User: A phenylalanine on a helix marks the site of interest on this target, a GIY-YIG nuclease family protein from Ramlibacter sp. WS9. The binder is a nanobody of 117 residues.

Target: MASVTPYWLYLLECEGGVYYAGIALDVEQRFFQHVFGLGAKFTRSRPPLRVLAAREYLSKGDALRAELRLKALPRSSKLGFFEVEAKTRLA

Starting binder: QVQLQESGGGLVQPGGSLRLSCAASGSSISGFDVGWYRQAPGKQRELVAAIRISGSAEYADSVKGRFTISRDNAKNTVYLQMNSLKPEDTAVYYCTALVVSTLRVYWGQGTQVTVSS

This is the structural model for those sequences.
């Protein structure tokens, strides 16, 4: 029986007030990787300070599509992306 | 309001040993993943070692077998035991804590380690 494996979209605040977005199966584990030098090149040069937001999606594909939408938003709108009601959970 | 204070740095001869300490205040380290970074002049900051709440440790290849990270929750302190020191280990060493419950990161101010003959 196949089970759905949720993926998370997350937003980091990094040094200098810069945002970084990504997806992961486990946000805590992925954040650990970012903090301790095992993450993307971007966060190695601009160390993360905290996770600002995270949102669960039913699948990796859903999370990837959401990541694309998030990255297309202006910086001032990115945090608000995560505050939208969970209408998309019904997909 | 987590504060991290590094200590134990200094001048040491090649082949020598130092033990760095990272003392936390404002919260118990039992809820932290903690790591040590270092940065030499003109180089990028690099991870040296990290220890999870579980006690699981990770090391940079350049220090495996020579450095050991450990935690002592009773003393609210994380240690980096550095053995067989080489001139290439010369750097400012920074303690970094990830507070798992809030996913916030705190950095210490650094302690200088100098390995020279």
């Amino acid at each position: 029986m196949a089970s759905v494996t949720p993926y998370w979209l997350y937003l980091l605040e990094c040094e200098g007030g810069v945002y970084y977005a990504g997806i992961a199966l486990d946000v805590e584990q992925r954040f650990f990787q970012h903090v301790f030098g095992l993450g993307a090149k971007f966060t190695r040069s601009r160390p993360p300070l905290r996770v600002l937001a995270a949102r669960e999606y039913l699948s990796k594909g859903d999370a990837l599509r959401a990541e694309l939408r998030l990255k297309a938003l202006p910086r001032s709108s990115k945090l608000g992306f995560f505050e939208v009601e969970a209408k998309t959970r019904l997909a | 309001q987590v504060q991290l204070q590094e200590s134990g740095g200094g001048l040491v001869q090649p082949g020598g040993s130092l033990r760095l300490s990272c003392a936390a205040s404002g919260s118990s380290i039992s809820g932290f993943d903690v790591g040590w970074y270092r940065q030499a002049p003109g180089k990028q900051r690099e991870l040296v070692a990290a220890i999870r709440i579980s006690g699981s440790a990770e090391y940079a290849d350049s220090v495996k077998g020579r450095f050991t990270i450990s935690r002592d929750n009773a003393k609210n302190t994380v240690y980096l035991q550095m053995n067989s020191l080489k001139p290439e280990d010369t750097a400012v060493y920074y303690c970094t804590a990830l507070v798992v419950s809030t996913l916030r990161v705190y950095w210490g101010q650094g302690t200088q380690v100098t390995v020279s003959s």

How should I read the comparisons?

Reply: Every structure and every effect on binding here is computed from a model of the interface, and none is measured. Each variant is built from the current lead and compared with it. Numbering runs sequentially along each chain, without an antibody scheme, and all replacements are in the binder. The starting design has no reliable placement on the target, so its contacts are unknown.

User: Take L103M, at a CDR3 leucine with no known partner. Is this variant predicted to be the better binder?

Reply: No, it is predicted to be comparable. Methionine keeps the position hydrophobic, but the placement stays uncertain, and the starting design remains the current lead.

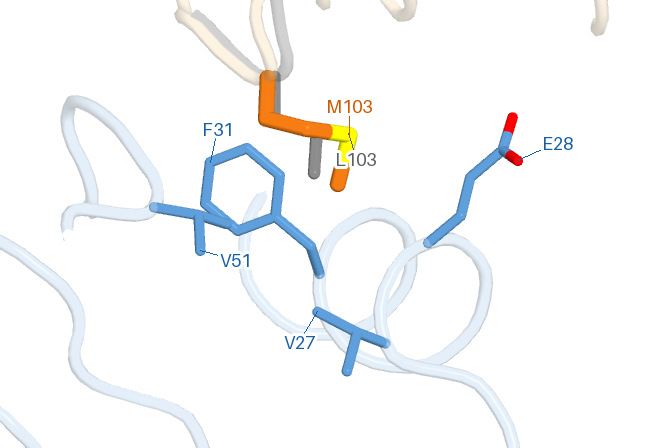
L103M is shown with the old side chain in gray, the new one in orange, and target V27, E28, F31 and V51 in blue. Here and below, any dashes link polar atoms that lie close in one sampled model; a bond that most other predictions lack is treated as absent in the text.

User: D33F+L98I puts a ring in place of a CDR1 acid and reshapes a CDR3 leucine. Is the binder expected to be stickier?

Reply: No, less sticky in the prediction, so the pair is dropped. With no dependable contacts before or after, neither replacement can be singled out.

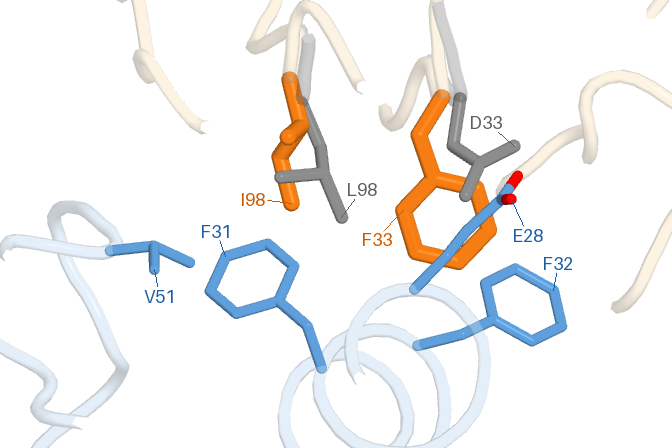
D33F+L98I appears with target E28, F31, F32 and V51, the old binder laid onto the new pose.

User: T96V exchanges a hydroxyl for a methyl at the base of CDR3. Is modelled binding weaker or stronger?

Reply: Neither. The two side chains are similar in shape, the docking remains unresolved, and the current lead keeps its threonine.

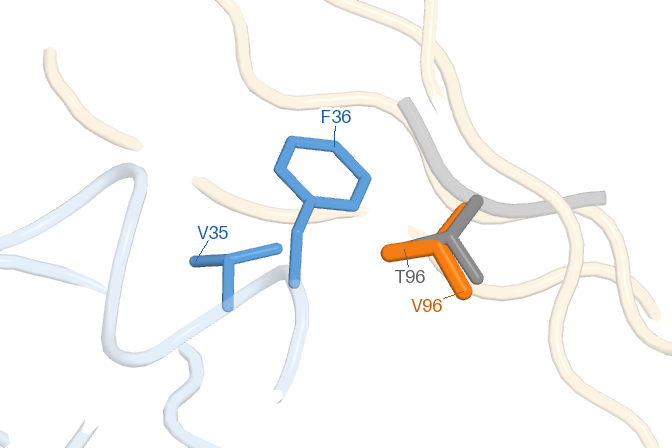
T96V is drawn with target V35 and F36.

User: D33E+V105Y lengthens the CDR1 acid and adds a ring to CDR3. Which way is affinity predicted to shift?

Reply: Downward; affinity likely drops. Both side chains grow, but there is no trustworthy pose to show whether size is the trouble. Neither is kept.

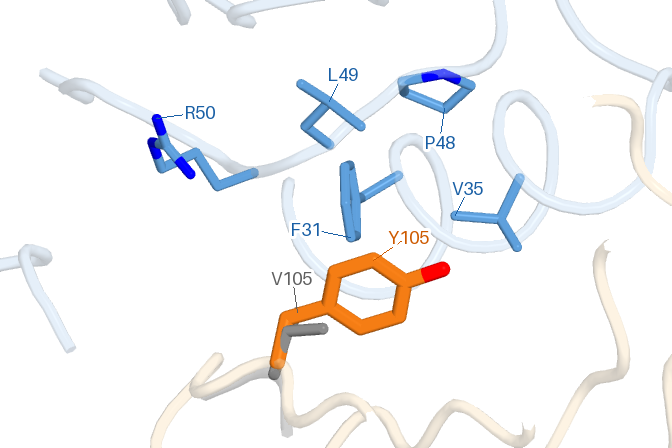
V105Y appears with target F31, V35, P48, L49 and R50, the old binder overlaid on the new pose.

User: What is the predicted net effect of L103I, which moves this CDR3 side chain's branch nearer the backbone?

Reply: A net loss in predicted binding, so leucine stays. Since methionine is tolerated here, shape may matter beyond hydrophobicity, though no contacts confirm that.

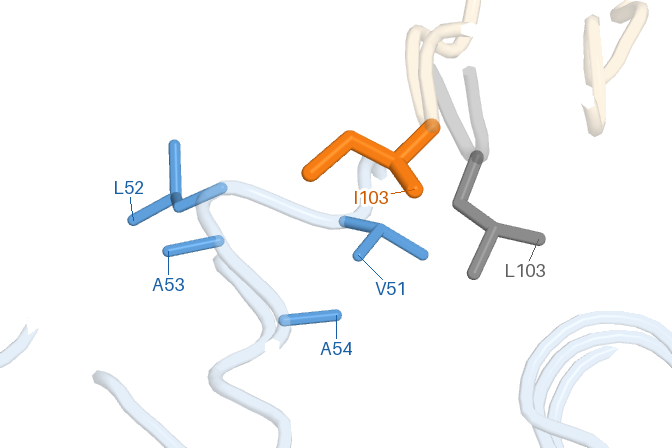
L103I appears with target V51, L52, A53 and A54, the old binder superposed on the new pose.

User: D33L+G35W replaces an acid and a glycine in CDR1 with hydrophobic residues. Is this predicted to bind better?

Reply: No, it is predicted to be worse and is set aside. Tryptophan needs far more room than glycine, but its effect cannot be separated from the leucine's.

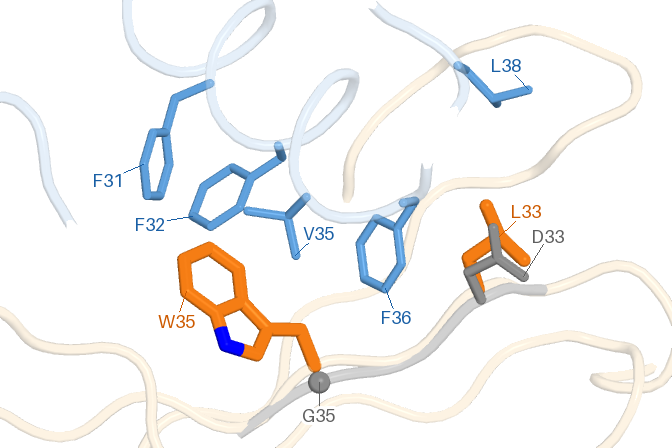
D33L+G35W appears with target F31, F32, V35, F36 and L38, the old binder laid onto the new pose.

User: D33R reverses the charge at that CDR1 acid. Does the modelled binder become stickier?

Reply: No, it is expected to be less sticky, and aspartate stays. A positive charge here does not by itself give the starting design a settled position on the target.

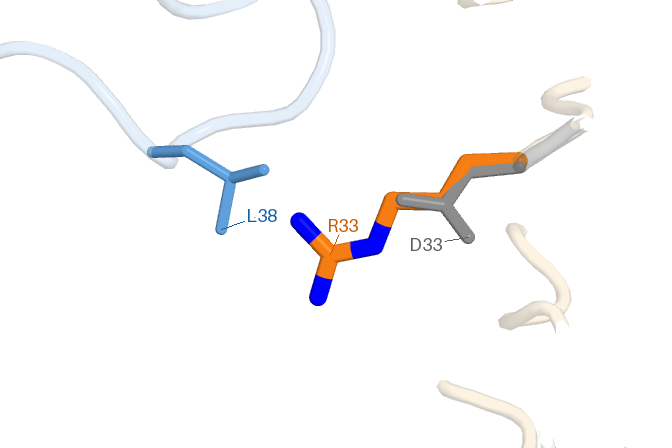
D33R appears with target L38, the old binder overlaid on the new pose.

User: L98F+R104N makes one CDR3 position aromatic and removes the charge from another. Weaker or stronger, by prediction?

Reply: Weaker, by prediction, so the current lead stands. The complex is too uncertain to offer a structural reason.

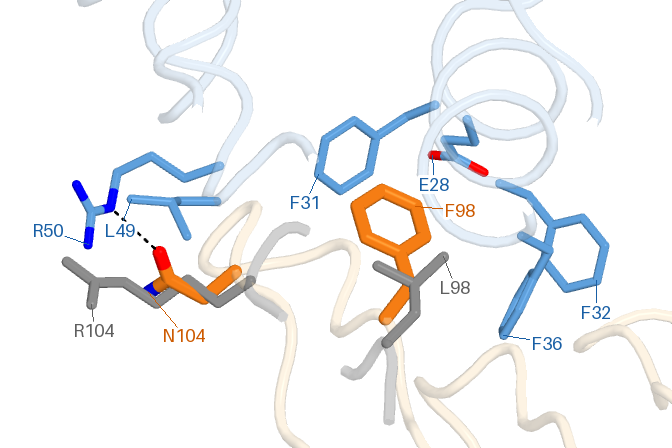
L98F+R104N is drawn with target E28, F31, F32, F36, L49 and R50.

User: D33N+E58W trades acids in CDR1 and CDR2 for an amide and a large aromatic group. In which direction is affinity expected to move?

Reply: Downward; predicted affinity falls, and the pair is discarded. The docking is still unclear, and shedding negative charge is apparently not enough.

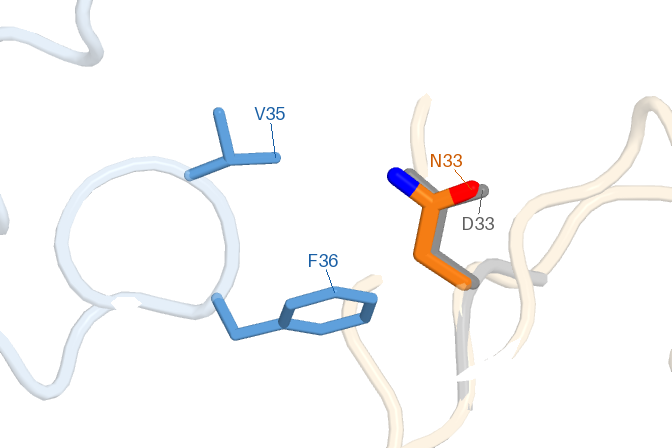
D33N appears with target V35 and F36, the old binder superposed on the new pose.

User: R104W swaps the CDR3 arginine for tryptophan. What is the computed net effect?

Reply: A net loss in computed binding, so it is not adopted. A bulky ring may suit this position poorly, although no reliable contacts show why.

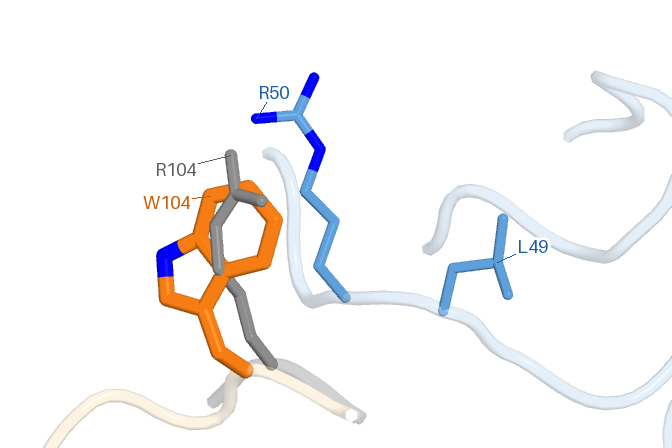
R104W is drawn with target L49 and R50.

User: R52Y replaces a CDR2 arginine with tyrosine. Is that predicted to be the better binder?

Reply: No, it is predicted to be worse, for reasons the uncertain pose leaves open. The starting design is still the current lead.

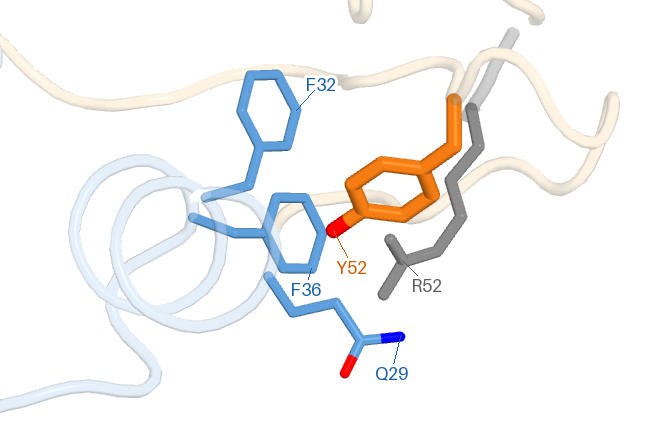
R52Y is drawn with target Q29, F32 and F36.

User: L98D+L103R turns two CDR3 leucines into charged residues. Is the result expected to be stickier?

Reply: No, less sticky in the model, and both leucines stay. Charges are costly to bury, which could matter here, but there is no firm placement to check that against.

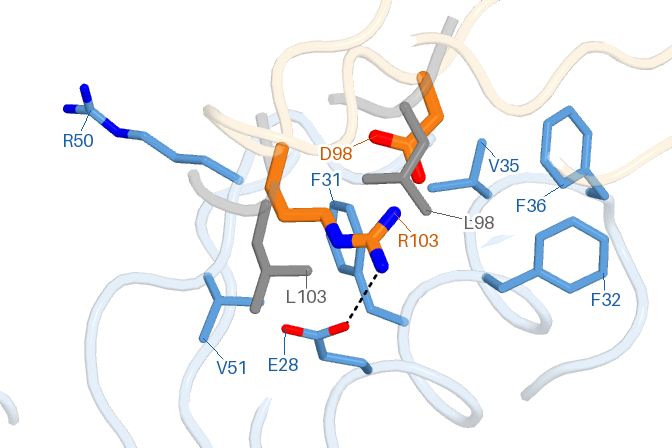
L98D+L103R is drawn with target E28, F31, F32, V35, F36, R50 and V51.

User: E58I+R104T replaces a CDR2 glutamate and a CDR3 arginine, neither with known contacts. Is predicted binding weaker or stronger?

Reply: Stronger, by a large predicted margin, and this variant becomes the current lead. The binder now has a well-defined pose. Its I58 rests against F32, a phenylalanine on the target helix, and its T104 lies against R50 on a target strand.

Isoleucine plausibly suits an aromatic face better than glutamate does, while threonine may avoid repulsion between two arginines. The replacements arrive together, so neither gets sole credit. The particular side chains probably matter too, because the variants containing E58W, R104N or R104W also remove these charges and fare worse. Compact, branched residues may simply fit better.

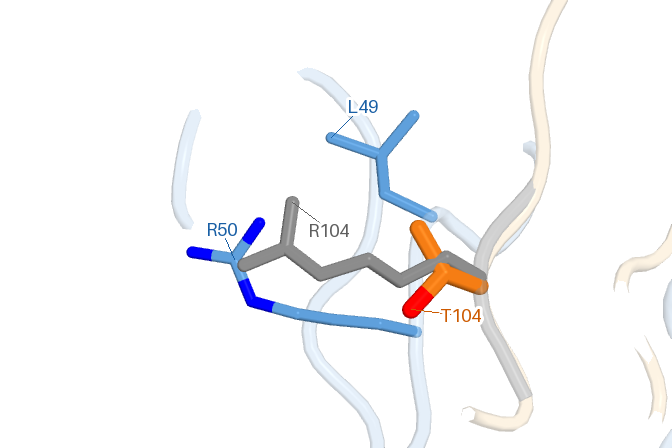
R104T is drawn with target L49 and R50.

User: In the current lead, binder D33 touches target F32 and sits near the like charge of target E28. Which way is D33H predicted to shift affinity?

Reply: Upward; affinity likely rises, and D33H joins E58I+R104T in the current lead. Binder H33 keeps the contact with target F32 and forms a hydrogen bond to target E28. The likely benefit is that a repulsion gives way to a polar partnership, with a small ring alongside the phenylalanine.

The variants with phenylalanine, glutamate, leucine, arginine or asparagine here all fare worse. However, they are built on the poorly placed starting design, and most carry a second replacement, so they are not direct comparisons with histidine.

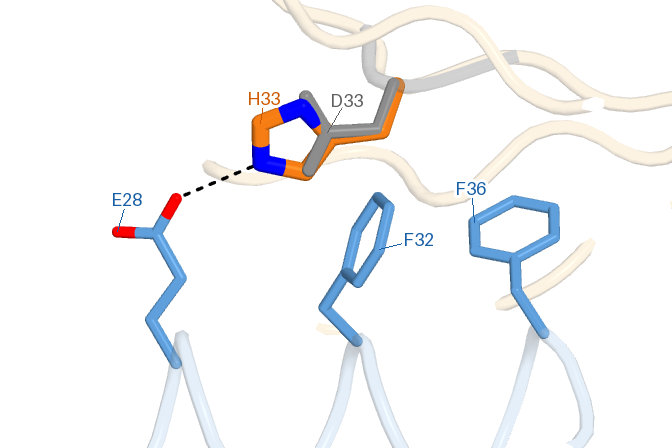
D33H is drawn with target E28, F32 and F36.

User: Binder L103 now nestles against target E28, F31 and V51, with a backbone hydrogen bond to V51. What is the predicted net effect of L103M in this setting?

Reply: No net effect on predicted binding, so the current lead keeps leucine. M103 preserves those interactions and also reaches target V27, while binder I58 picks up target L38. The added contacts bring no clear benefit, perhaps because holding a flexible methionine in place has its own cost.

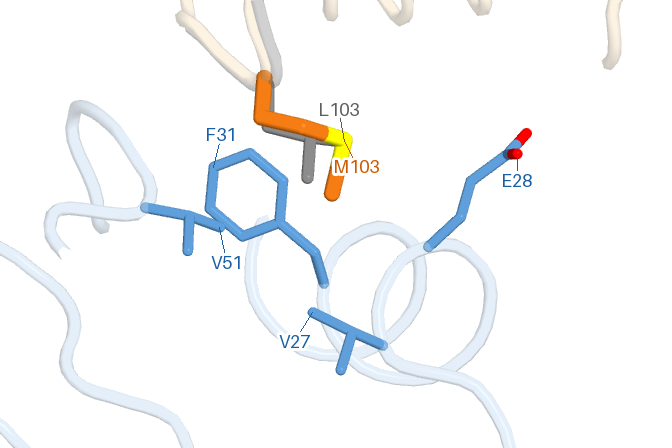
L103M is drawn with target V27, E28, F31 and V51.

User: Binder L98 sits against target F31, F32, V35 and F36, and L103 has the contacts just described. Is L98I+L103M predicted to be the better binder?

Reply: Yes, it is predicted to be better and becomes the current lead. I98 touches the same target residues as the leucine. M103 again adds target V27 while keeping its other contacts and backbone bond, and binder A50 gains a contact with target F32.

Since L103M alone makes little difference on the same lead, the gain points to L98I, either by itself or together with methionine. Isoleucine's branching may seat the binder more snugly on the helix. That would depend on its surroundings, since D33F+L98I fares worse on the starting design.

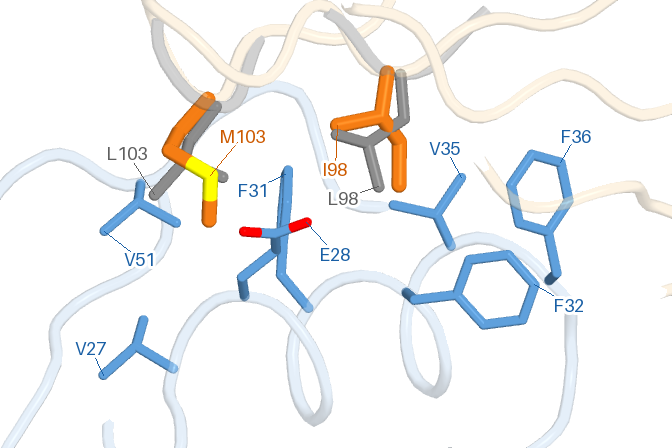
L98I+L103M is drawn with target V27, E28, F31, F32, V35, F36 and V51.

User: Which design comes out best overall?

Reply: The one carrying D33H+E58I+L98I+L103M+R104T. It is predicted to bind far better than the start, and its interface is modelled with confidence.

Final binder: QVQLQESGGGLVQPGGSLRLSCAASGSSISGFHVGWYRQAPGKQRELVAAIRISGSAIYADSVKGRFTISRDNAKNTVYLQMNSLKPEDTAVYYCTAIVVSTMTVYWGQGTQVTVSS

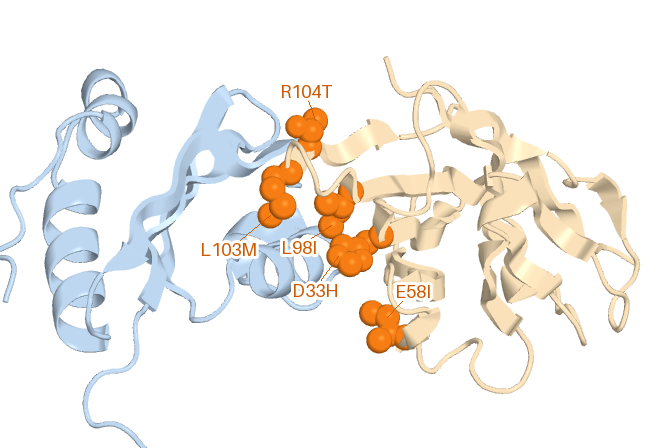
The whole final complex is shown with the target in pale blue, the binder in pale orange, and the side chains that differ from the start as orange spheres.

User: What does this target want from a binder?

Reply: The predictions favor covering the target's hydrophobic helix patch, F31, F32, V35 and F36, with mostly aliphatic side chains of modest size. Binder I98 spans the patch, I58 meets F32, and A50 meets F32 and F36. Around them, binder R52 leans on F32, while L47, T96 and Y37 gather around F36.

Along the target strands, they favor a CDR3 that pairs backbone to backbone, binder M103 with target V51 and binder V105 with target L49, both side chains also touching target F31. Position 103 suits methionine or leucine, and position 104 a small, uncharged threonine beside target R50.

The favored design also supplies polar partners. Binder H33 hydrogen-bonds to target E28, which binder V100 touches as well. In the framework, Y37 bonds to the backbone of target V35, and R45 forms a salt bridge with target E15.

The predictions argue against like charges facing target E28 or R50, and against an acid at binder position 58 beside target F32. More tentatively, because the evidence comes from uncertain poses and often from paired replacements, they disfavor large aromatics at binder positions 35, 52, 58, 98, 104 and 105, charges at 98 and 103, and isoleucine at 103.